Fitting a minibinder to an ASCH domain protein

This site on an ASCH domain-containing protein from Lactobacillales mixes charged side chains, aromatic rings and exposed backbone. A binder has to cover the oily parts while making up for the water it strips from the polar ones.

Target sequence: MNQVEFYIKKFKNEHPEYTNKDIQAFAFGGGEAMASELARLVVMGEKCGTTSLYQLYKLENVEIPEVDDMSVVLDGRGNPTSIIKNTVVEVLKFKDITEHHARTEGEGDKTLDYWRNAHITFFTEAYKGRQDIKFDWESLVVFETFKVIYE

Starting minibinder, 75 residues in three helices: MEDYEYEEMRKALKKVEKYVEENPNDPEALKKAIKELKKMIKLYYKGGQNGARLFEEIIELLRKALKLLKELEEQ

The two are predicted to dock like this:
């Protein structure tokens, strides 16, 4: 049993109401330093949200993230740091993301300008080879708001 | 230069890949694998660049599993 599996088992033993909950692990960002920093922000309660492109879910015929979805957040060393649970899920246009959303996501200086620049850069670079993906200000995004429920 | 967080995410994908390879003619095993892959897609889209690196591998395996299942159901 690896450390992620052990962490999830420990959580479920302490919180048996989640015995049958599907919980998987992931890391925010890219590379060791960013993943560790974003995991730290989550644990500290400063990062409470994340944003993804709506069209990606539609193209692959998968459901968008839902309220009560749970996951393990990994640091840059692959260590489990916390379990988060979605409390709100919103679908809205990229241009309609607000200062409140940017503050909730909690990255950088937490401003809307930072949020916009960071996500324009990421979505453009991550999906530039995908001819079936077009990203612009009218594109729908999925904004997940979450809270830490276990450390 | 190691990408430990990427490799942890990749371990989960490799387990599902092995499961599909070991059960290519079992419709219930394929349905289970498809469900797991779709959950990975939902989760990994928010994982930044390392999530994006896994995206194509997950989709390729999902399409393989869906094709196998469709062929069994058309018999």
């Amino acid at each position: 049993m690896n450390q992620v599996e052990f962490y999830i088992k420990k959580f479920k033993n302490e919180h048996p109401e989640y015995t049958n909950k599907d919980i998987q692990a992931f890391a925010f960002g890219g590379g060791e330093a960013m993943a560790s920093e974003l995991a730290r922000l989550v644990v500290m309660g400063e990062k409470c949200g994340t944003t993804s492109l709506y069209q990606l879910y539609k193209l692959e015929n998968v459901e968008i993230p839902e309220v009560d979805d749970m996951s393990v957040v990994l640091d840059g060393r692959g260590n489990p740091t916390s379990i988060i649970k979605n409390t709100v899920v919103e679908v809205l246009k990229f241009k309609d993301i607000t200062e409140h959303h940017a503050r909730t996501e909690g990255e950088g200086d937490k401003t809307l300008d930072y949020w916009r620049n960071a996500h324009i850069t990421f979505f453009t670079e991550a999906y530039k080879g995908r001819q079936d993906i077009k990203f612009d200000w009218e594109s729908l995004v999925v904004f997940e708001t979450f809270k830490v429920i276990y450390e | 230069m190691e990408d430990y967080e990427y490799e942890e995410m990749r371990k989960a994908l490799k387990k599902v890949e092995k499961y599909v390879e070991e059960n290519p003619n079992d419709p219930e095993a394929l349905k289970k694998a498809i469900k797991e892959l779709k959950k990975m897609i939902k989760l990994y889209y928010k994982g930044g660049q390392n999530g994006a690196r896994l995206f194509e591998e997950i989709i390729e395996l999902l399409r393989k599993a869906l094709k196998l299942l469709k062929e069994l159901e058309e018999q």

Every structure here, and every gain, loss or tie, is computed rather than measured. Each mutant is made from the parent, the best design so far, and compared with it.

Q: My colleague expects I41L+G48K to bind more poorly than the starting design. Does the prediction agree?

A: No, it is predicted to bind far more strongly, and it becomes the parent. Gly48, in the loop after binder helix 2, only grazes the target. Lys48 forms a salt bridge with target Glu105, hydrogen bonds to Thr50, His119 and the Thr51 backbone, and lies against His119 and Phe122. Lysine suits such a spot, with a hydrocarbon stem for the rings and a charged tip for the polar groups. In helix 2, Leu41 keeps isoleucine's contact with target Val62 and adds Glu60. The lysine probably matters more, though the mutations are not separated.

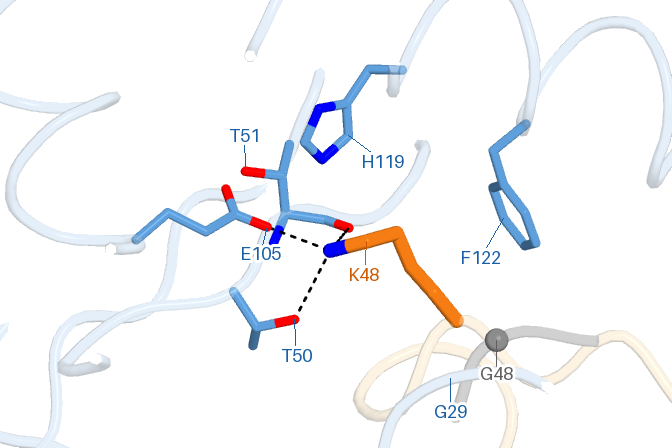
G48K, with the old residue in gray, the new in orange, and target residues including Thr50, Glu105 and His119 in blue. Dashes in these pictures mark polar contacts in a single prediction; the text goes by what most predictions agree on, which may be fewer bonds.

Q: Will the target be bound less tightly after E5R+K38S?

A: No, about equally tightly in the prediction, so the parent stays. In helix 1, Arg5 covers the same patch as glutamate but loses hydrogen bonds to the backbone of target Gly31, Glu32 and Gly76. In helix 2, Ser38 still touches target Val62 but lacks lysine's bond to the Asn61 backbone. These bonds seem dispensable, or are offset by small gains elsewhere.

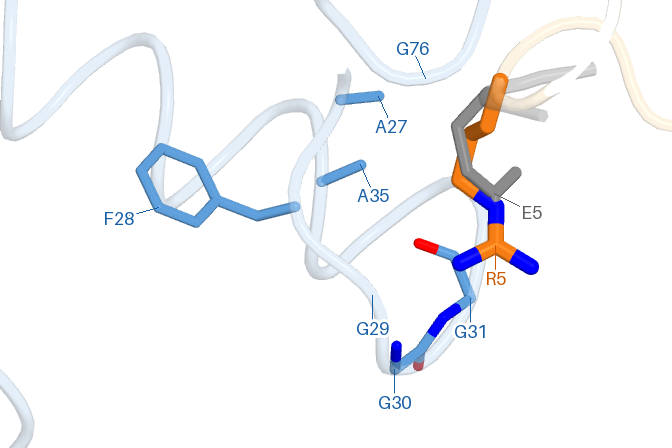
E5R beside target Ala27, Gly31, Ala35 and Gly76.

Q: Does K46R weaken or strengthen the association?

A: It strengthens the predicted association and is carried forward. This helix 2 position keeps its salt bridge with target Glu144, its contact with Phe26 and its backbone hydrogen bond to Thr50. Arginine trades a hydrogen bond with target Asn86 for one with Ser71 and also reaches Pro65. Its broad, flat guanidinium group may fill the space better while preserving the charge.

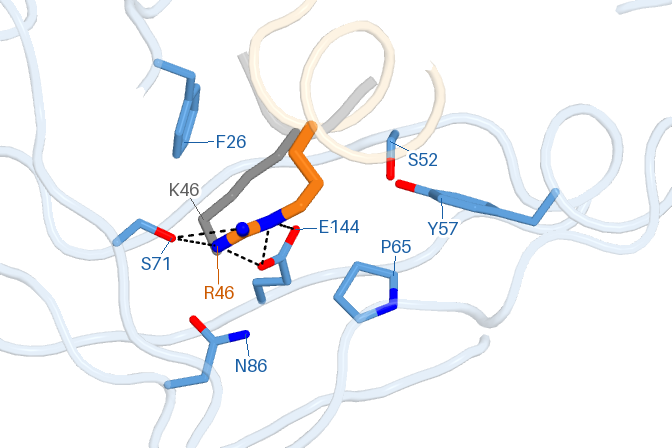
K46R among target Phe26, Pro65, Ser71, Asn86 and Glu144.

Q: Is K48D+R63Y a poorer binder than the parent, as my colleague suspects?

A: Yes, it is predicted to be far poorer and is dropped. No reliable bound arrangement emerges, so its contacts are unknown. In the parent, Lys48 pairs with target Glu105, and Arg63 in helix 3 with target Glu60. Both positive charges are removed, and Asp48 would plausibly be repelled by the glutamate.

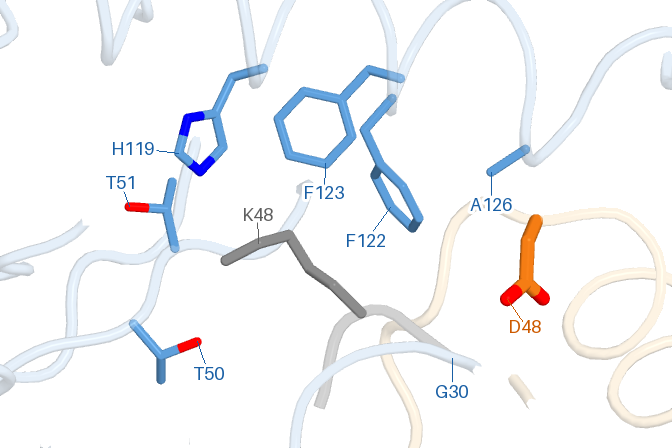
K48D laid onto the parent's pose, near target Thr50, His119 and Phe122.

Q: Will E5I+L62V loosen the hold on the target?

A: No, the modelled hold is tighter, and this mutant becomes the parent. By now binder Glu5 rests only against target Ala27, whereas Ile5 also reaches Leu74 and Gly76, a largely nonpolar patch suited to a branched hydrocarbon. Position 62 in helix 3 hardly meets target Glu60 as either leucine or valine, so Ile5 is the likelier contributor, though it is not tested alone.

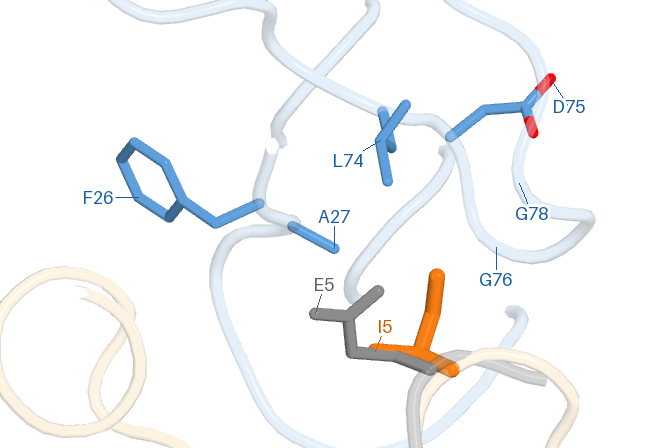
E5I beside target Ala27, Leu74 and Gly76.

Q: Does G47A+N50D weaken or strengthen binding?

A: It weakens predicted binding and is set aside. At the end of helix 2, Ala47 retains glycine's backbone hydrogen bond with target Gly29 and adds contact with Phe26. In the binder loop, Asp50 largely loses asparagine's contact with target Phe122. The methyl group may crowd the turn, or the new charge may sit poorly beside the ring.

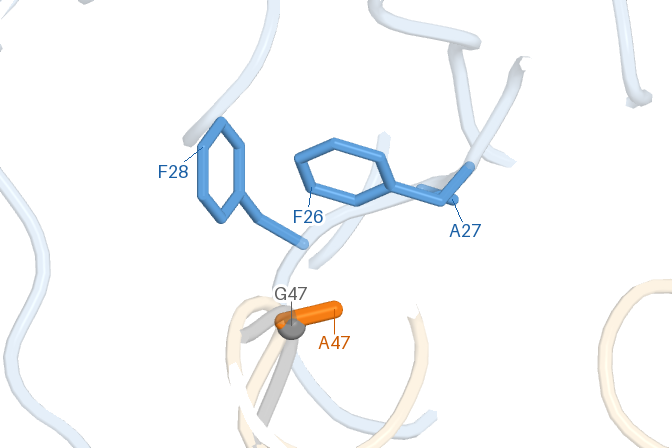
G47A beside target Phe26, Ala27 and Phe28.

Q: My colleague thinks E2Q+Y4F binds worse than the parent. Is that so?

A: No, computed binding is comparable, and the parent stays. Near the binder's amino terminus, Glu2 only brushes target Glu32, and Gln2 has no lasting partner. Phe4 lies against target Arg77 and Gly78 just as tyrosine does, which suggests that the hydroxyl adds little.

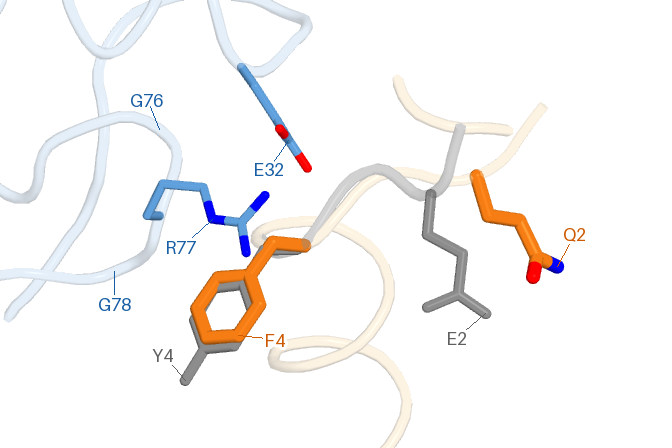
Y4F and E2Q near target Glu32, Arg77 and Gly78.

Q: Will the target be held less tightly after Y6E+L43N?

A: No, about as tightly by prediction, and neither mutation is kept. Position 6 in helix 1 has no persistent target contact before or after. In helix 2, Asn43 gives up leucine's contact with target Gln24 but remains against Phe26, which appears to be enough.

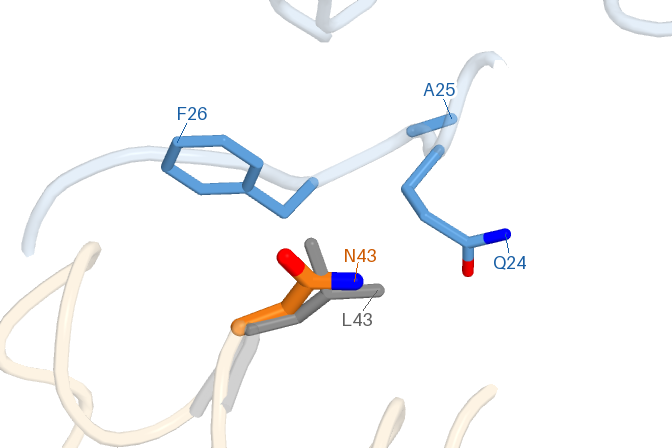
L43N beside target Gln24, Ala25 and Phe26.

Q: Is the association weakened or strengthened by K48G+E56D?

A: It is greatly weakened in the model, so the parent stands. Without a side chain, binder position 48 loses its links to target Glu105, Thr50, Thr51 and His119. In helix 3, the shorter Asp56 keeps the salt bridge to target Arg130 but no longer packs against it. Losing the lysine is probably the larger cost.

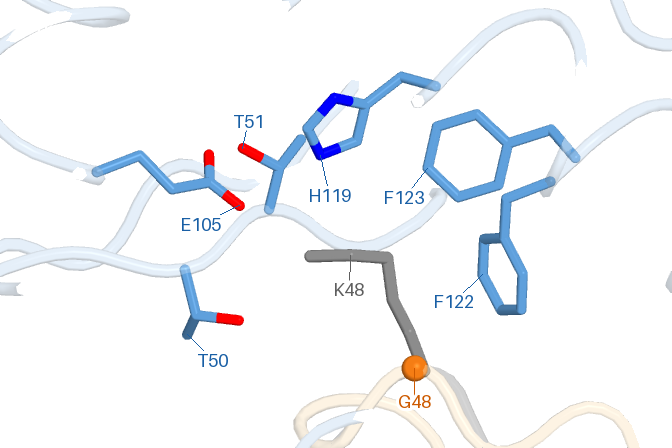
K48G among target Thr50, Glu105, His119 and Phe122.

Q: Is it true, as my colleague believes, that E56Q binds more poorly?

A: Yes, predicted binding is poorer, and Glu56 is retained. Glutamine is about the same size but neutral, so the salt bridge with target Arg130 disappears, along with most of the packing. As a single mutation, it points to the value of a negative charge here.

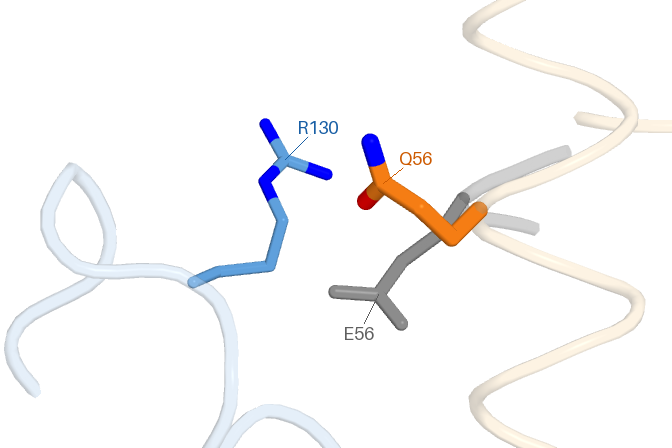
E56Q beside target Arg130.

Q: Will binding be looser after L43F+R46N?

A: Yes, it is expected to be far looser, and the mutant is discarded. It cannot be placed on the target with confidence. Asn46 is short and neutral, so it cannot reproduce arginine's salt bridge with target Glu144, while Phe43 may be too bulky where leucine meets target Gln24 and Phe26. Either mutation could be responsible.

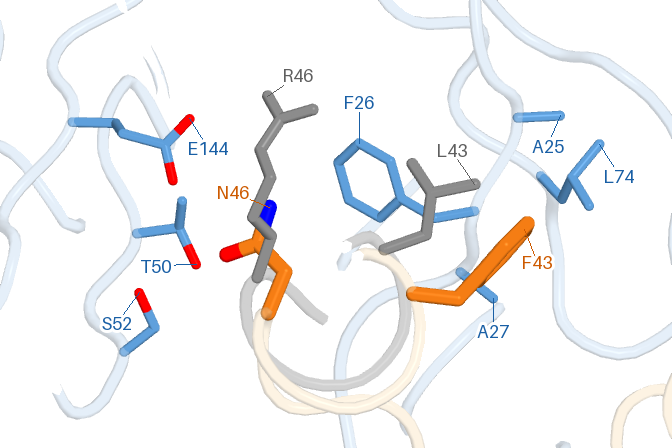
R46N and L43F with target Phe26, Thr50 and Glu144.

Q: Does L43N alone weaken or strengthen the association?

A: It does neither in the prediction, and Leu43 stays. Once again asparagine loses target Gln24 and keeps Phe26. With no accompanying mutation, this supports the idea that a polar residue of roughly leucine's size is tolerated.

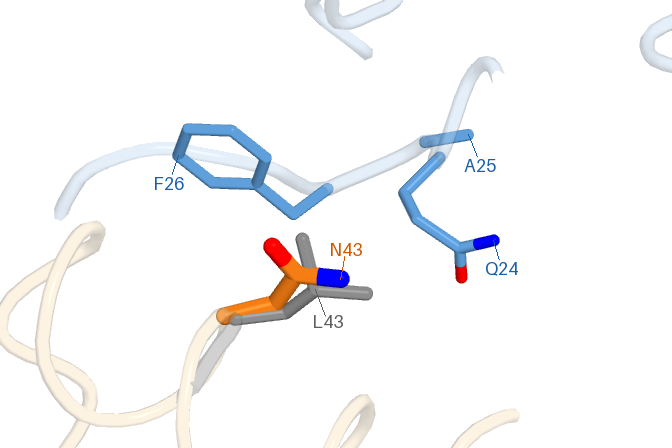
L43N with target Gln24, Ala25 and Phe26.

Q: My colleague expects poorer binding from G47L+R63N. What is your view?

A: The prediction agrees, by a wide margin, and the parent is kept. Leu47 preserves the backbone bond to target Gly29 but adds bulk against Phe26 and Ala27, and neighbouring binder Lys48 loses its hydrogen bond to target Thr50. Asn63 loses arginine's salt bridge and packing with target Glu60. A displaced loop and a missing charge pair may both contribute.

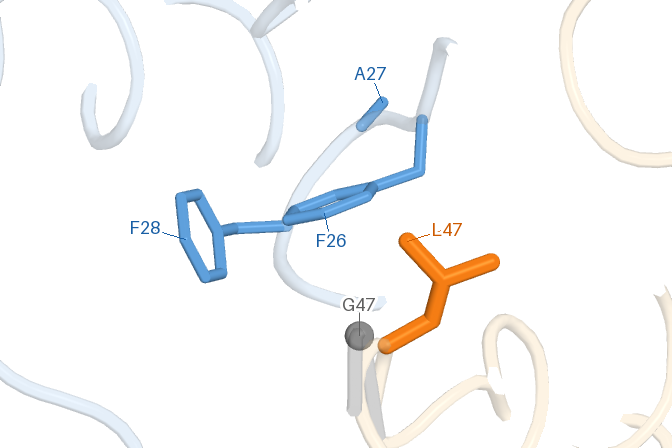
G47L beside target Phe26, Ala27 and Phe28.

Q: Will the target be bound less tightly after K48G+N50D?

A: Yes, less tightly in the model, so neither mutation is adopted. Gly48 again gives up the lysine's network around target Glu105. Asp50 shifts from target Phe122 to Gly30 and the Gly31 backbone, and binder Gln49 gains a backbone bond with target Gly29. This rearrangement may explain why the loss is milder than with K48G+E56D.

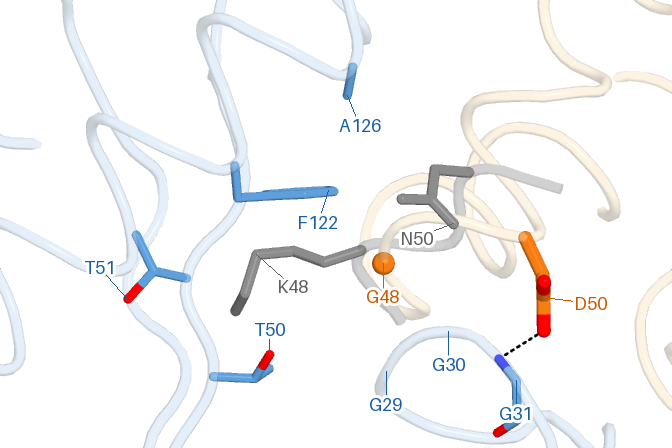
K48G and N50D near target Gly29, Gly30, Gly31, Thr50 and Phe122.

Q: Does A12K make the association weaker or stronger?

A: Neither, as computed, and the parent is unchanged. Ala12 in helix 1 makes no sustained contact, and lysine only skims target Gln24. An added positive charge seems to offer little without a partner.

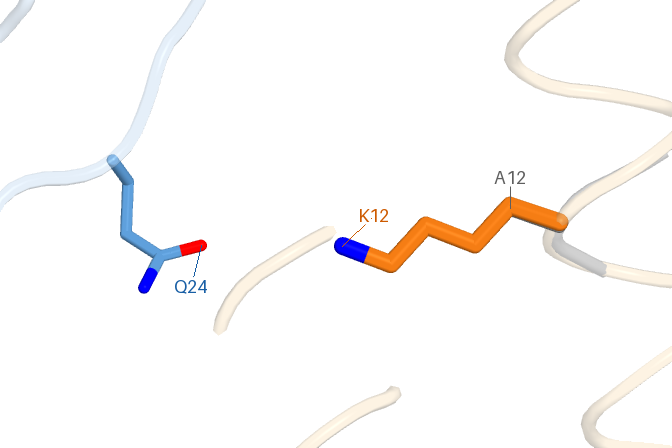
A12K near target Gln24.

Q: Does K38T+L43F bind more poorly, as my colleague supposes?

A: Yes, far more poorly by prediction, and it is dropped. Thr38 keeps target Val62 but loses lysine's hydrogen bonds to the Glu60 and Asn61 backbone. Phe43 keeps target Phe26 but loses Gln24. Since earlier mutants tolerate similar losses with Ser38 or Asn43, these contacts do not explain so large a fall. The bulky ring may shift the binder, whose Asp3, Ile5 and Asn50 also lose contacts, but threonine cannot be ruled out.

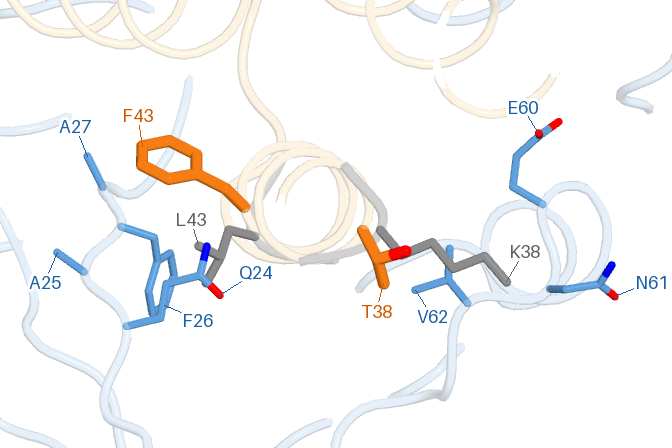
L43F and K38T with target Gln24, Phe26, Glu60, Asn61 and Val62.

Q: Will Y45K+I59L leave the target less tightly bound?

A: Yes, predicted binding is far weaker, and the parent stays. In helix 2, Lys45 still meets target Leu56 and Tyr57, and in helix 3, Leu59 still meets target Glu60, so the partners alone give no explanation. Replacing an aromatic ring with a charged chain on a hydrophobic patch is a plausible cost, though its effect is not isolated.

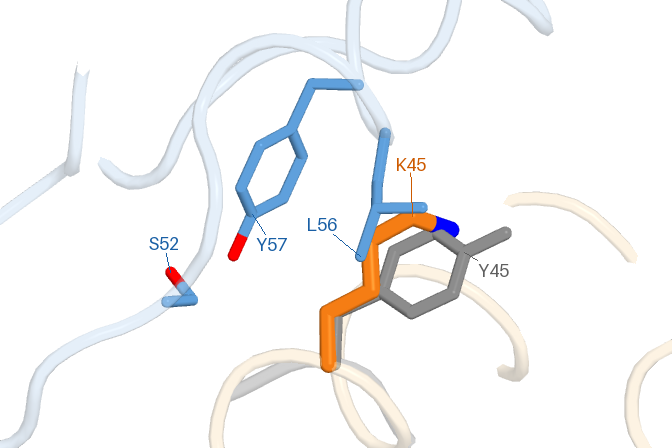
Y45K beside target Ser52, Leu56 and Tyr57.

The best design overall carries E5I+I41L+K46R+G48K+L62V and is predicted, with a confidently modelled interface, to bind far better than the start.

Final sequence: MEDYIYEEMRKALKKVEKYVEENPNDPEALKKAIKELKKMLKLYYRGKQNGARLFEEIIELVRKALKLLKELEEQ

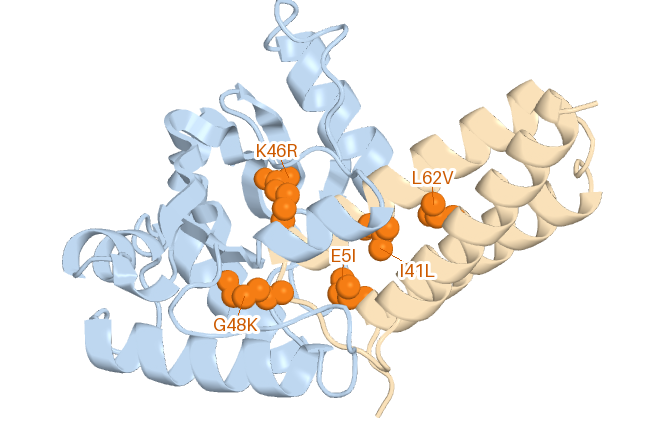
The final complex, with the target in pale blue, the binder in pale orange and side chains that differ from the start as orange spheres.

The predictions favor an interface centred on the end of binder helix 2 and the following loop, with long, positive side chains reaching target acids: Lys48 to Glu105 and Arg46 to Glu144. On helix 3 they favor a negative Glu56 facing target Arg130, and probably Arg63 facing target Glu60. Around these charge pairs, mutants with combined changes suggest nonpolar packing, with Ile5 on target Ala27 and Leu74, Leu41 on target Val62, and Tyr45 on target Leu56 and Tyr57.

Binder positions 2, 4, 6 and 12 tolerate the changes tried, and position 43 accepts leucine or asparagine. The predictions argue against removing the charges at 46, 48 and 56. Less certainly, because these mutations never appear alone, they also argue against replacing Gly47 or Arg63, or placing phenylalanine at 43, lysine at 45 or aspartate at 50.